# Fitting a helical minibinder to Natterin-4

This site on Natterin-4, from Mirini, poses a mixed chemical problem. Its strands carry tryptophan and methionine side chains among charged arginines and acids, and its loops add glycines and more acids. A binder has to cover greasy surface without stranding polar groups away from water.

Target sequence: MAGSWIPPPWSWAPPSHCYGSFQWVQTWGGNVPPGAVHAGRDLDGGPIFVGRAYHHGDLLPAKVCPTHRCAFVSYGGCEVTESTYEVLVSDHVAWKWARMGDIPPEAIRVGHTCDGEPLFMGRTMFEGTMTPGKVHPSHACLYISWSGGELKFHEYEIMVLD

Starting binder: DLALLQRQLRQYQRNLAQLQRMLRELENRGDKNSPAYRKRRQVLLASIADMHDEIEGLRARIARERAAEASGGSSSSRRRRRRQ

Helix 1 of the binder runs past target W97, E157, M125 and G128, while helix 2 meets target R41, D44, G45 and R123. Below, target residues are always labelled as such, and all others are the binder's. Each mutant is built on the baseline, the best design so far, and compared with it. All structures and binding effects here are computed, not measured.

## 1. R7->Q/N15->Y/Q42->R

The mutant R7->Q/N15->Y/Q42->R is predicted to improve binding. Where N15 rests against target M125, the larger Y15 also reaches target M130, and aromatic rings generally pair well with methionine. Q7 loosens the contact R7 has with target W97, and position 42 has no lasting partner before or after. Elsewhere, Q11 settles against target W97 and Q18 draws back from target M125.

The tyrosine is a plausible contributor, but this mutant cannot separate the substitutions. All three enter the baseline.

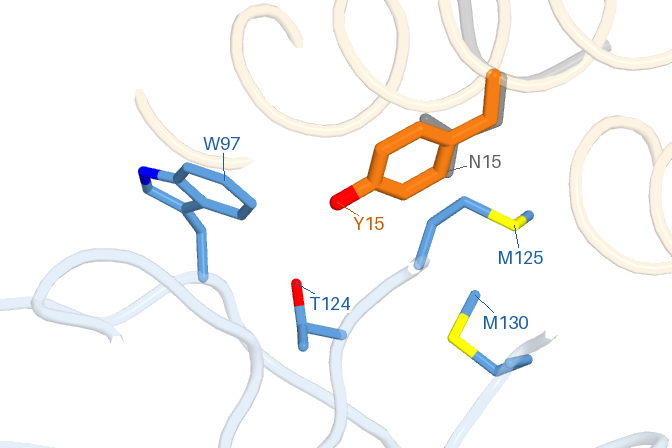
N15->Y, with the old side chain in gray, the new one in orange, and target W97, T124, M125 and M130 in blue. Here and below, any dashes link polar atoms that lie close in one sampled model; a bond that most other predictions lack is treated as absent in the text.

## 2. E54->L

On helix 2, E54->L is favored by the calculation. The glutamate's salt bridge to target R123 gives way to a leucine that only grazes target R123 and M130, which hardly explains the gain. The benefit may be indirect, since Y15 now hydrogen-bonds to target T124 and Q7 lies against target W97. L54 joins the baseline.

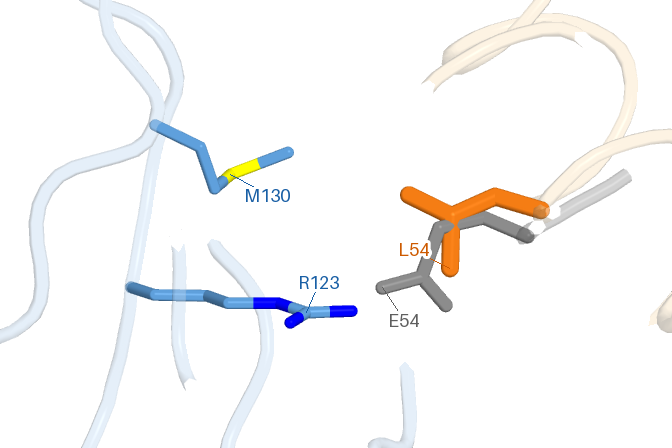
E54->L beside target R123 and M130.

## 3. S47->L

S47->L makes a far poorer predicted binder. The small serine on helix 2 only skims target R41 and G128, whereas leucine presses against them. Added contact need not help: the bulk may crowd the loop or disturb the salt bridge between target R41 and binder D50.

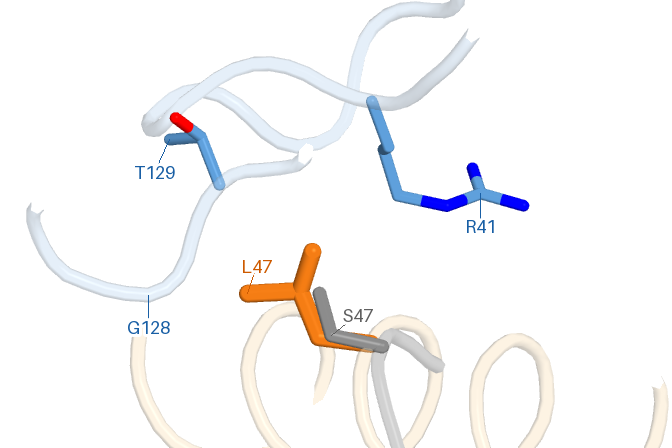
S47->L with target R41, G128 and T129.

## 4. M51->I

M51->I leaves the prediction about level. A faint contact with target M130 is exchanged for packing against target M125. Either hydrophobic side chain seems acceptable beside these methionines, and the baseline keeps M51.

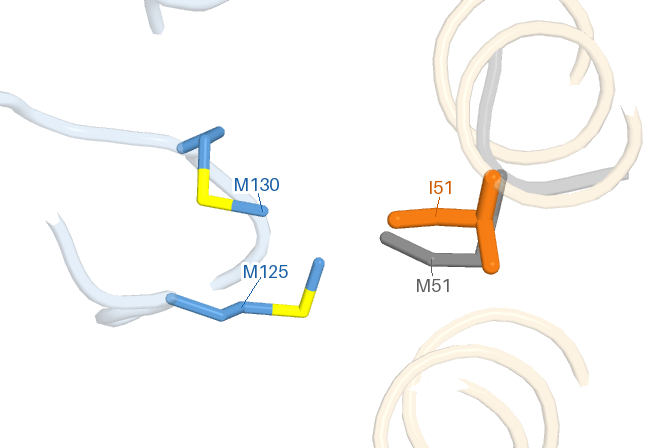
M51->I near target M125 and M130.

## 5. Y15->M/A46->D/L54->Y

The combination Y15->M/A46->D/L54->Y comes out far behind in the prediction. M15 still meets target M125 but lacks the tyrosine's packing with target M130 and its hydrogen bond to target T124. D46 lies against target R41 as alanine does, without forming a salt bridge, and Y54 leans on target M130. Losing Y15 is a plausible cause, though not an isolated one.

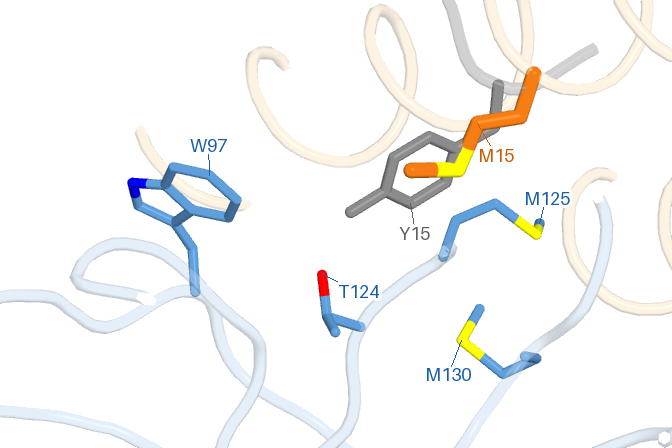
Y15->M with target T124, M125 and M130.

## 6. Y15->V

With Y15->V alone, the design is much less likely to bind, by the model, and cannot be placed reliably on the target. Valine is short and has no hydroxyl, so it presumably can neither span target M125 and M130 nor bond to target T124. Hydrophobicity alone appears insufficient here.

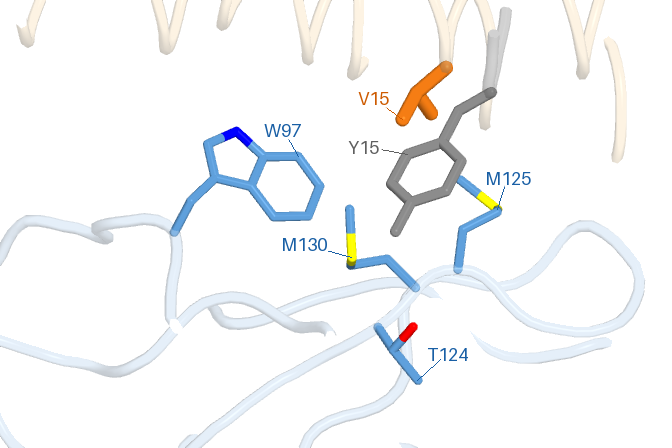
Y15->V with target T124, M125 and M130.

## 7. L4->V/V43->R/R61->V

The calculation strongly disfavors L4->V/V43->R/R61->V and finds no dependable binding geometry. In the baseline, L4 touches target W97, V43 sits against target D44 and G45, and R61 brushes target A94 and D162. Arginine might seem a match for the acidic loop, yet it may be too long for the valine's place. The individual effects remain unresolved.

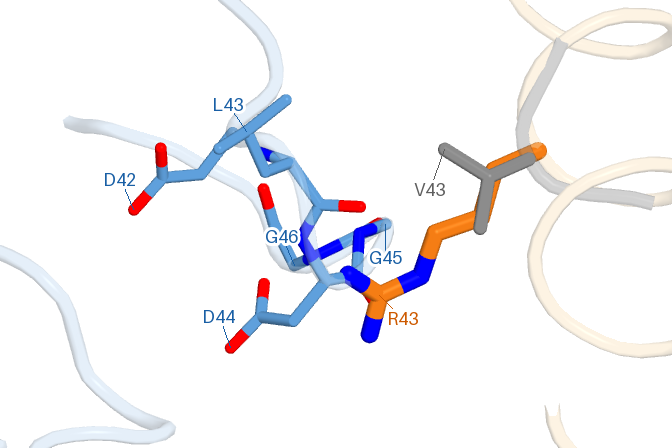
V43->R, laid onto the baseline pose, near target L43, D44 and G45.

## 8. L4->E/R40->P/D50->T

L4->E/R40->P/D50->T is predicted to impair binding severely, and the binder docks differently. E4 trades contact with target W97 for a salt bridge to target K96. T50 gives up the salt bridge to target R41, instead packing against target R41, M125 and M130 and hydrogen-bonding to the backbone of target G128. P40 loses the arginine's light touch on target L43 and E127. The new contacts may be poor compensation for a lost charge pair and a proline within helix 2.

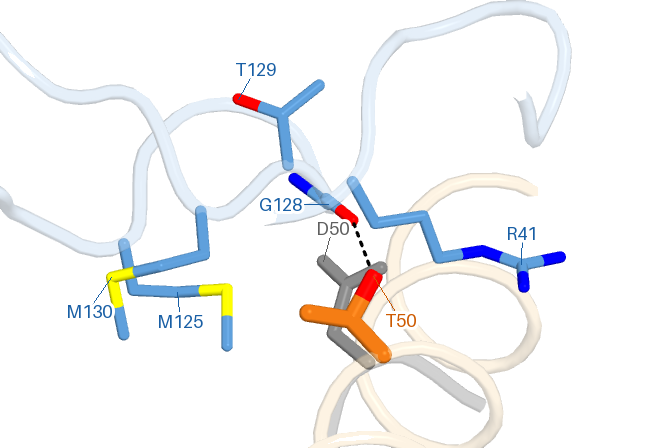
D50->T, with the old binder laid onto the new pose, near target R41, M125, G128 and M130.

## 9. Y15->G/L19->S/L54->R

Y15->G/L19->S/L54->R yields a much poorer predicted binder whose placement is uncertain. Glycine and serine remove the large side chains that cover target M125, G128 and M130, along with the hydroxyl that bonds to target T124. R54 could also bring positive charge near target R123. Any of these might contribute.

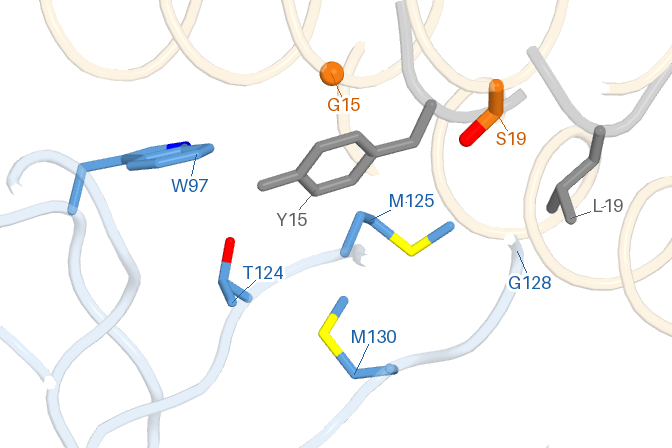
Y15->G/L19->S with target T124, M125, G128 and M130.

## 10. Q18->E

The calculation is essentially indifferent to Q18->E. Glutamine only skirts target M125, E127 and G128, and glutamate holds no persistent contact, so this edge of helix 1 seems to contribute little. Q18 stays.

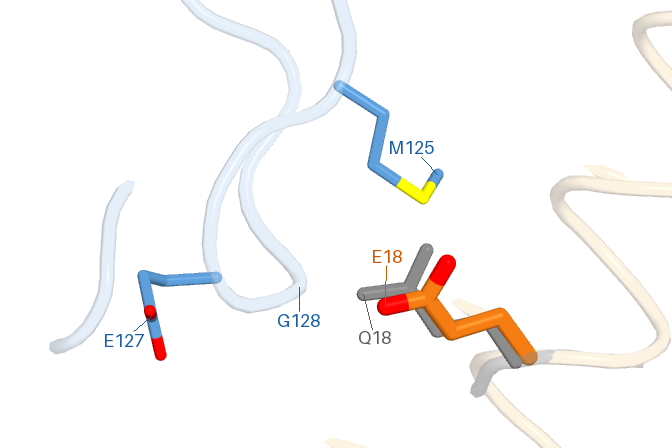
Q18->E near target M125, E127 and G128.

## 11. E56->A

E56->A comes out about even in the prediction. Neither side chain engages the target from this spot on helix 2, which probably explains why removing the charge matters so little. The baseline retains E56.

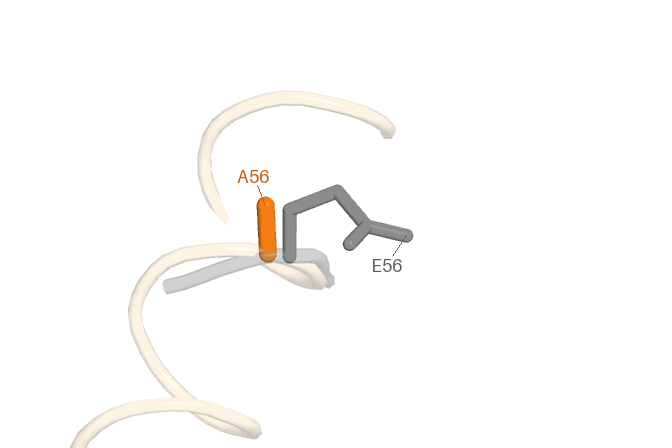
E56->A, with no target residue close enough to draw.

## 12. L4->D/Y15->M/L54->Y

The mutant L4->D/Y15->M/L54->Y is heavily disfavored by the calculation. D4 lets go of target W97, and M15 keeps target M125 but loses target T124 and M130. Y54 makes only glancing contact with target H38, A39, G40, R123 and M130. Mutant 5 shares Y15->M/L54->Y, which casts suspicion on that pair without separating its members.

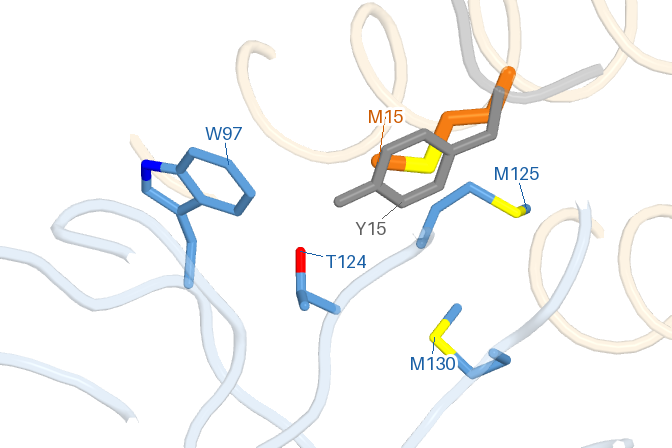
Y15->M with target W97, T124, M125 and M130.

## 13. R40->H/V43->W/L54->M

By the model, R40->H/V43->W/L54->M is far less likely to bind, and no trustworthy complex emerges. R40 and L54 touch the target only lightly in the baseline, whereas V43 fits against target D44 and G45. Tryptophan may overfill that space, as arginine may in mutant 7, but neither is tested alone.

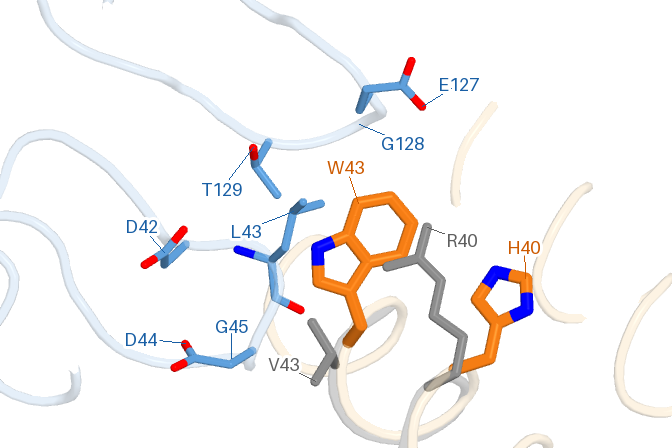
V43->W/R40->H near target L43, D44, G45 and E127.

## 14. M22->Q/S47->E/L54->W

M22->Q/S47->E/L54->W falls far behind in the prediction, leaving the binding mode undetermined. Glutamine replaces the methionine covering target G128, and tryptophan adds bulk near target R123 and M130. Glutamate enlarges position 47, as leucine does in mutant 3, which is consistent with limited room there but does not prove it.

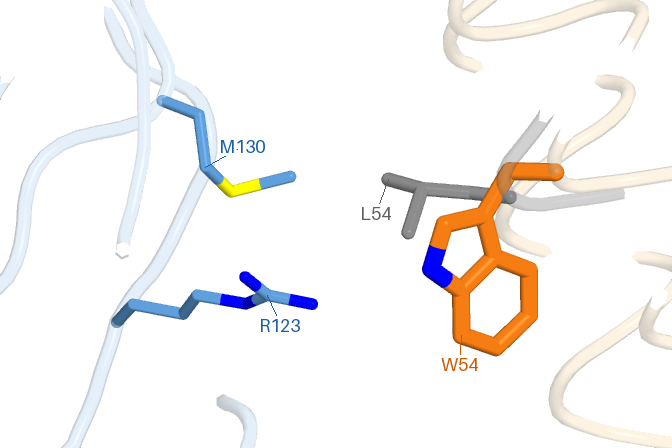
L54->W, laid onto the baseline pose, beside target R123 and M130.

## 15. D50->S

The single substitution D50->S is predicted to impair binding sharply, and the model no longer settles on a convincing arrangement. Aspartate forms a salt bridge with target R41 that the shorter, neutral serine cannot supply. Together with mutant 8, this suggests that the charge pair anchors helix 2.

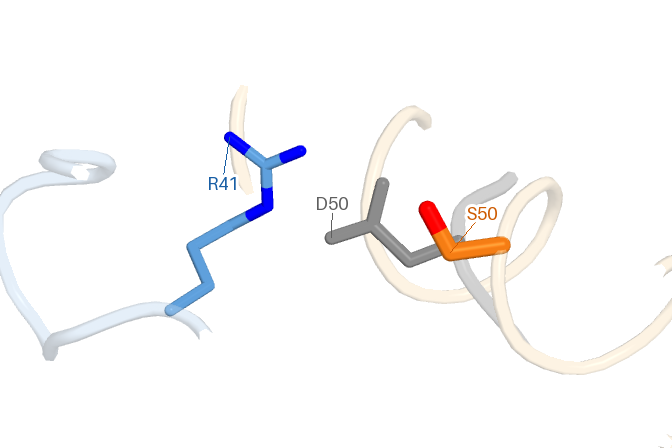
D50->S beside target R41.

## 16. L4->D

L4->D is about as likely to bind as the baseline, by the model. Leucine's contact with target W97 disappears and nothing replaces it, so that contact seems dispensable. This points further toward Y15->M/L54->Y as the trouble in mutant 12. L4 is kept.

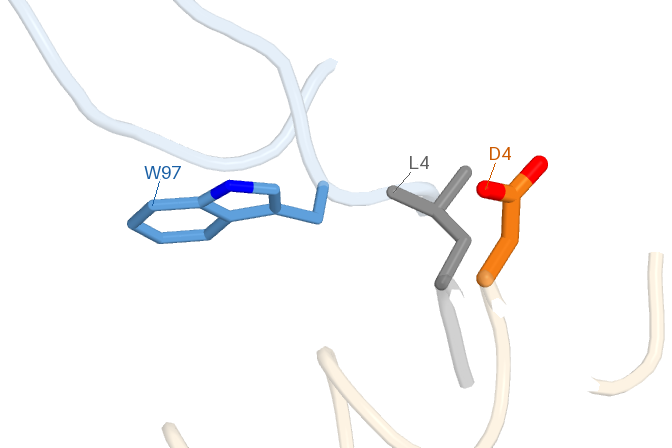
L4->D near target W97.

## 17. Q8->V

Q8->V gives a far poorer predicted binder. Glutamine hydrogen-bonds to target E157 and to the backbone of target W95, while valine merely brushes target W97 and E157. The bond from Y15 to target T124 also disappears, suggesting that Q8 helps position helix 1 along the strands.

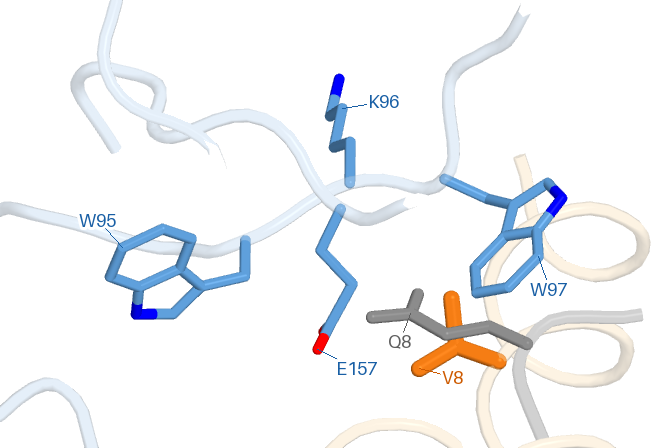
Q8->V with target W95, W97 and E157.

## 18. Q8->Y/M51->R/R61->Y

Q8->Y/M51->R/R61->Y is strongly disfavored by the calculation, with no reliable placement of the binder. Y8 removes the amide that bonds to target W95 and E157, R51 introduces charge near target M130, and Y61 alters a marginal contact with target A94 and D162. Given mutant 17, losing Q8 could be enough, although the others may add to the cost.

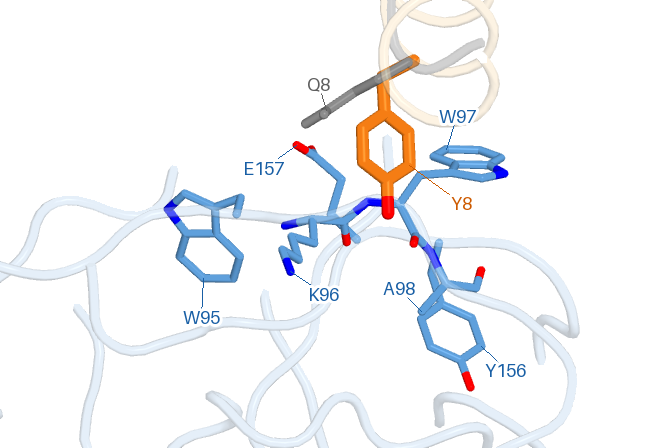
Q8->Y, laid onto the baseline pose, near target W95, W97 and E157.

## The resulting design

The best design is mutant 2, which carries R7->Q/N15->Y/Q42->R/E54->L relative to the start. It is a far better predicted binder than the starting design, and its interface is modelled with confidence.

Final binder: DLALLQQQLRQYQRYLAQLQRMLRELENRGDKNSPAYRKRRRVLLASIADMHDLIEGLRARIARERAAEASGGSSSSRRRRRRQ

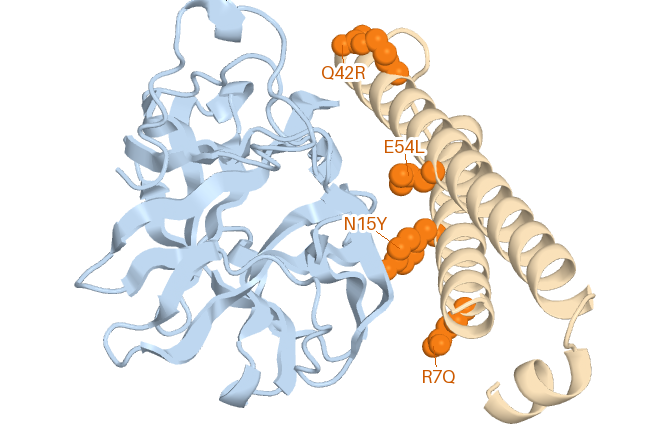
The final complex, with the target in pale blue, the binder in pale orange, and side chains that differ from the start as orange spheres.

## What this target wants

The predictions favor an interface built around Q8, Y15 and D50, each costly to replace in a single substitution. Position 8 suits an amide that reaches target E157 and the backbone of target W95. Position 15 suits an aromatic ring over target M125 and M130, with a hydroxyl for target T124. Position 50 suits an acid facing target R41.

Around these, Y12 hydrogen-bonds to target R123 and E157, L19 and M22 cover target G128, and V43 meets target D44 and G45, although none is probed alone. Leucine is favored over glutamate at position 54 despite the lost salt bridge, and positions 4, 18, 51 and 56 each tolerate the single substitution tried.

The predictions argue against bulk at position 47 and, less certainly, against large residues at 43, aromatics at 54 or proline within helix 2. Above all, they favor keeping the polar partners of this surface satisfied while its methionines are covered.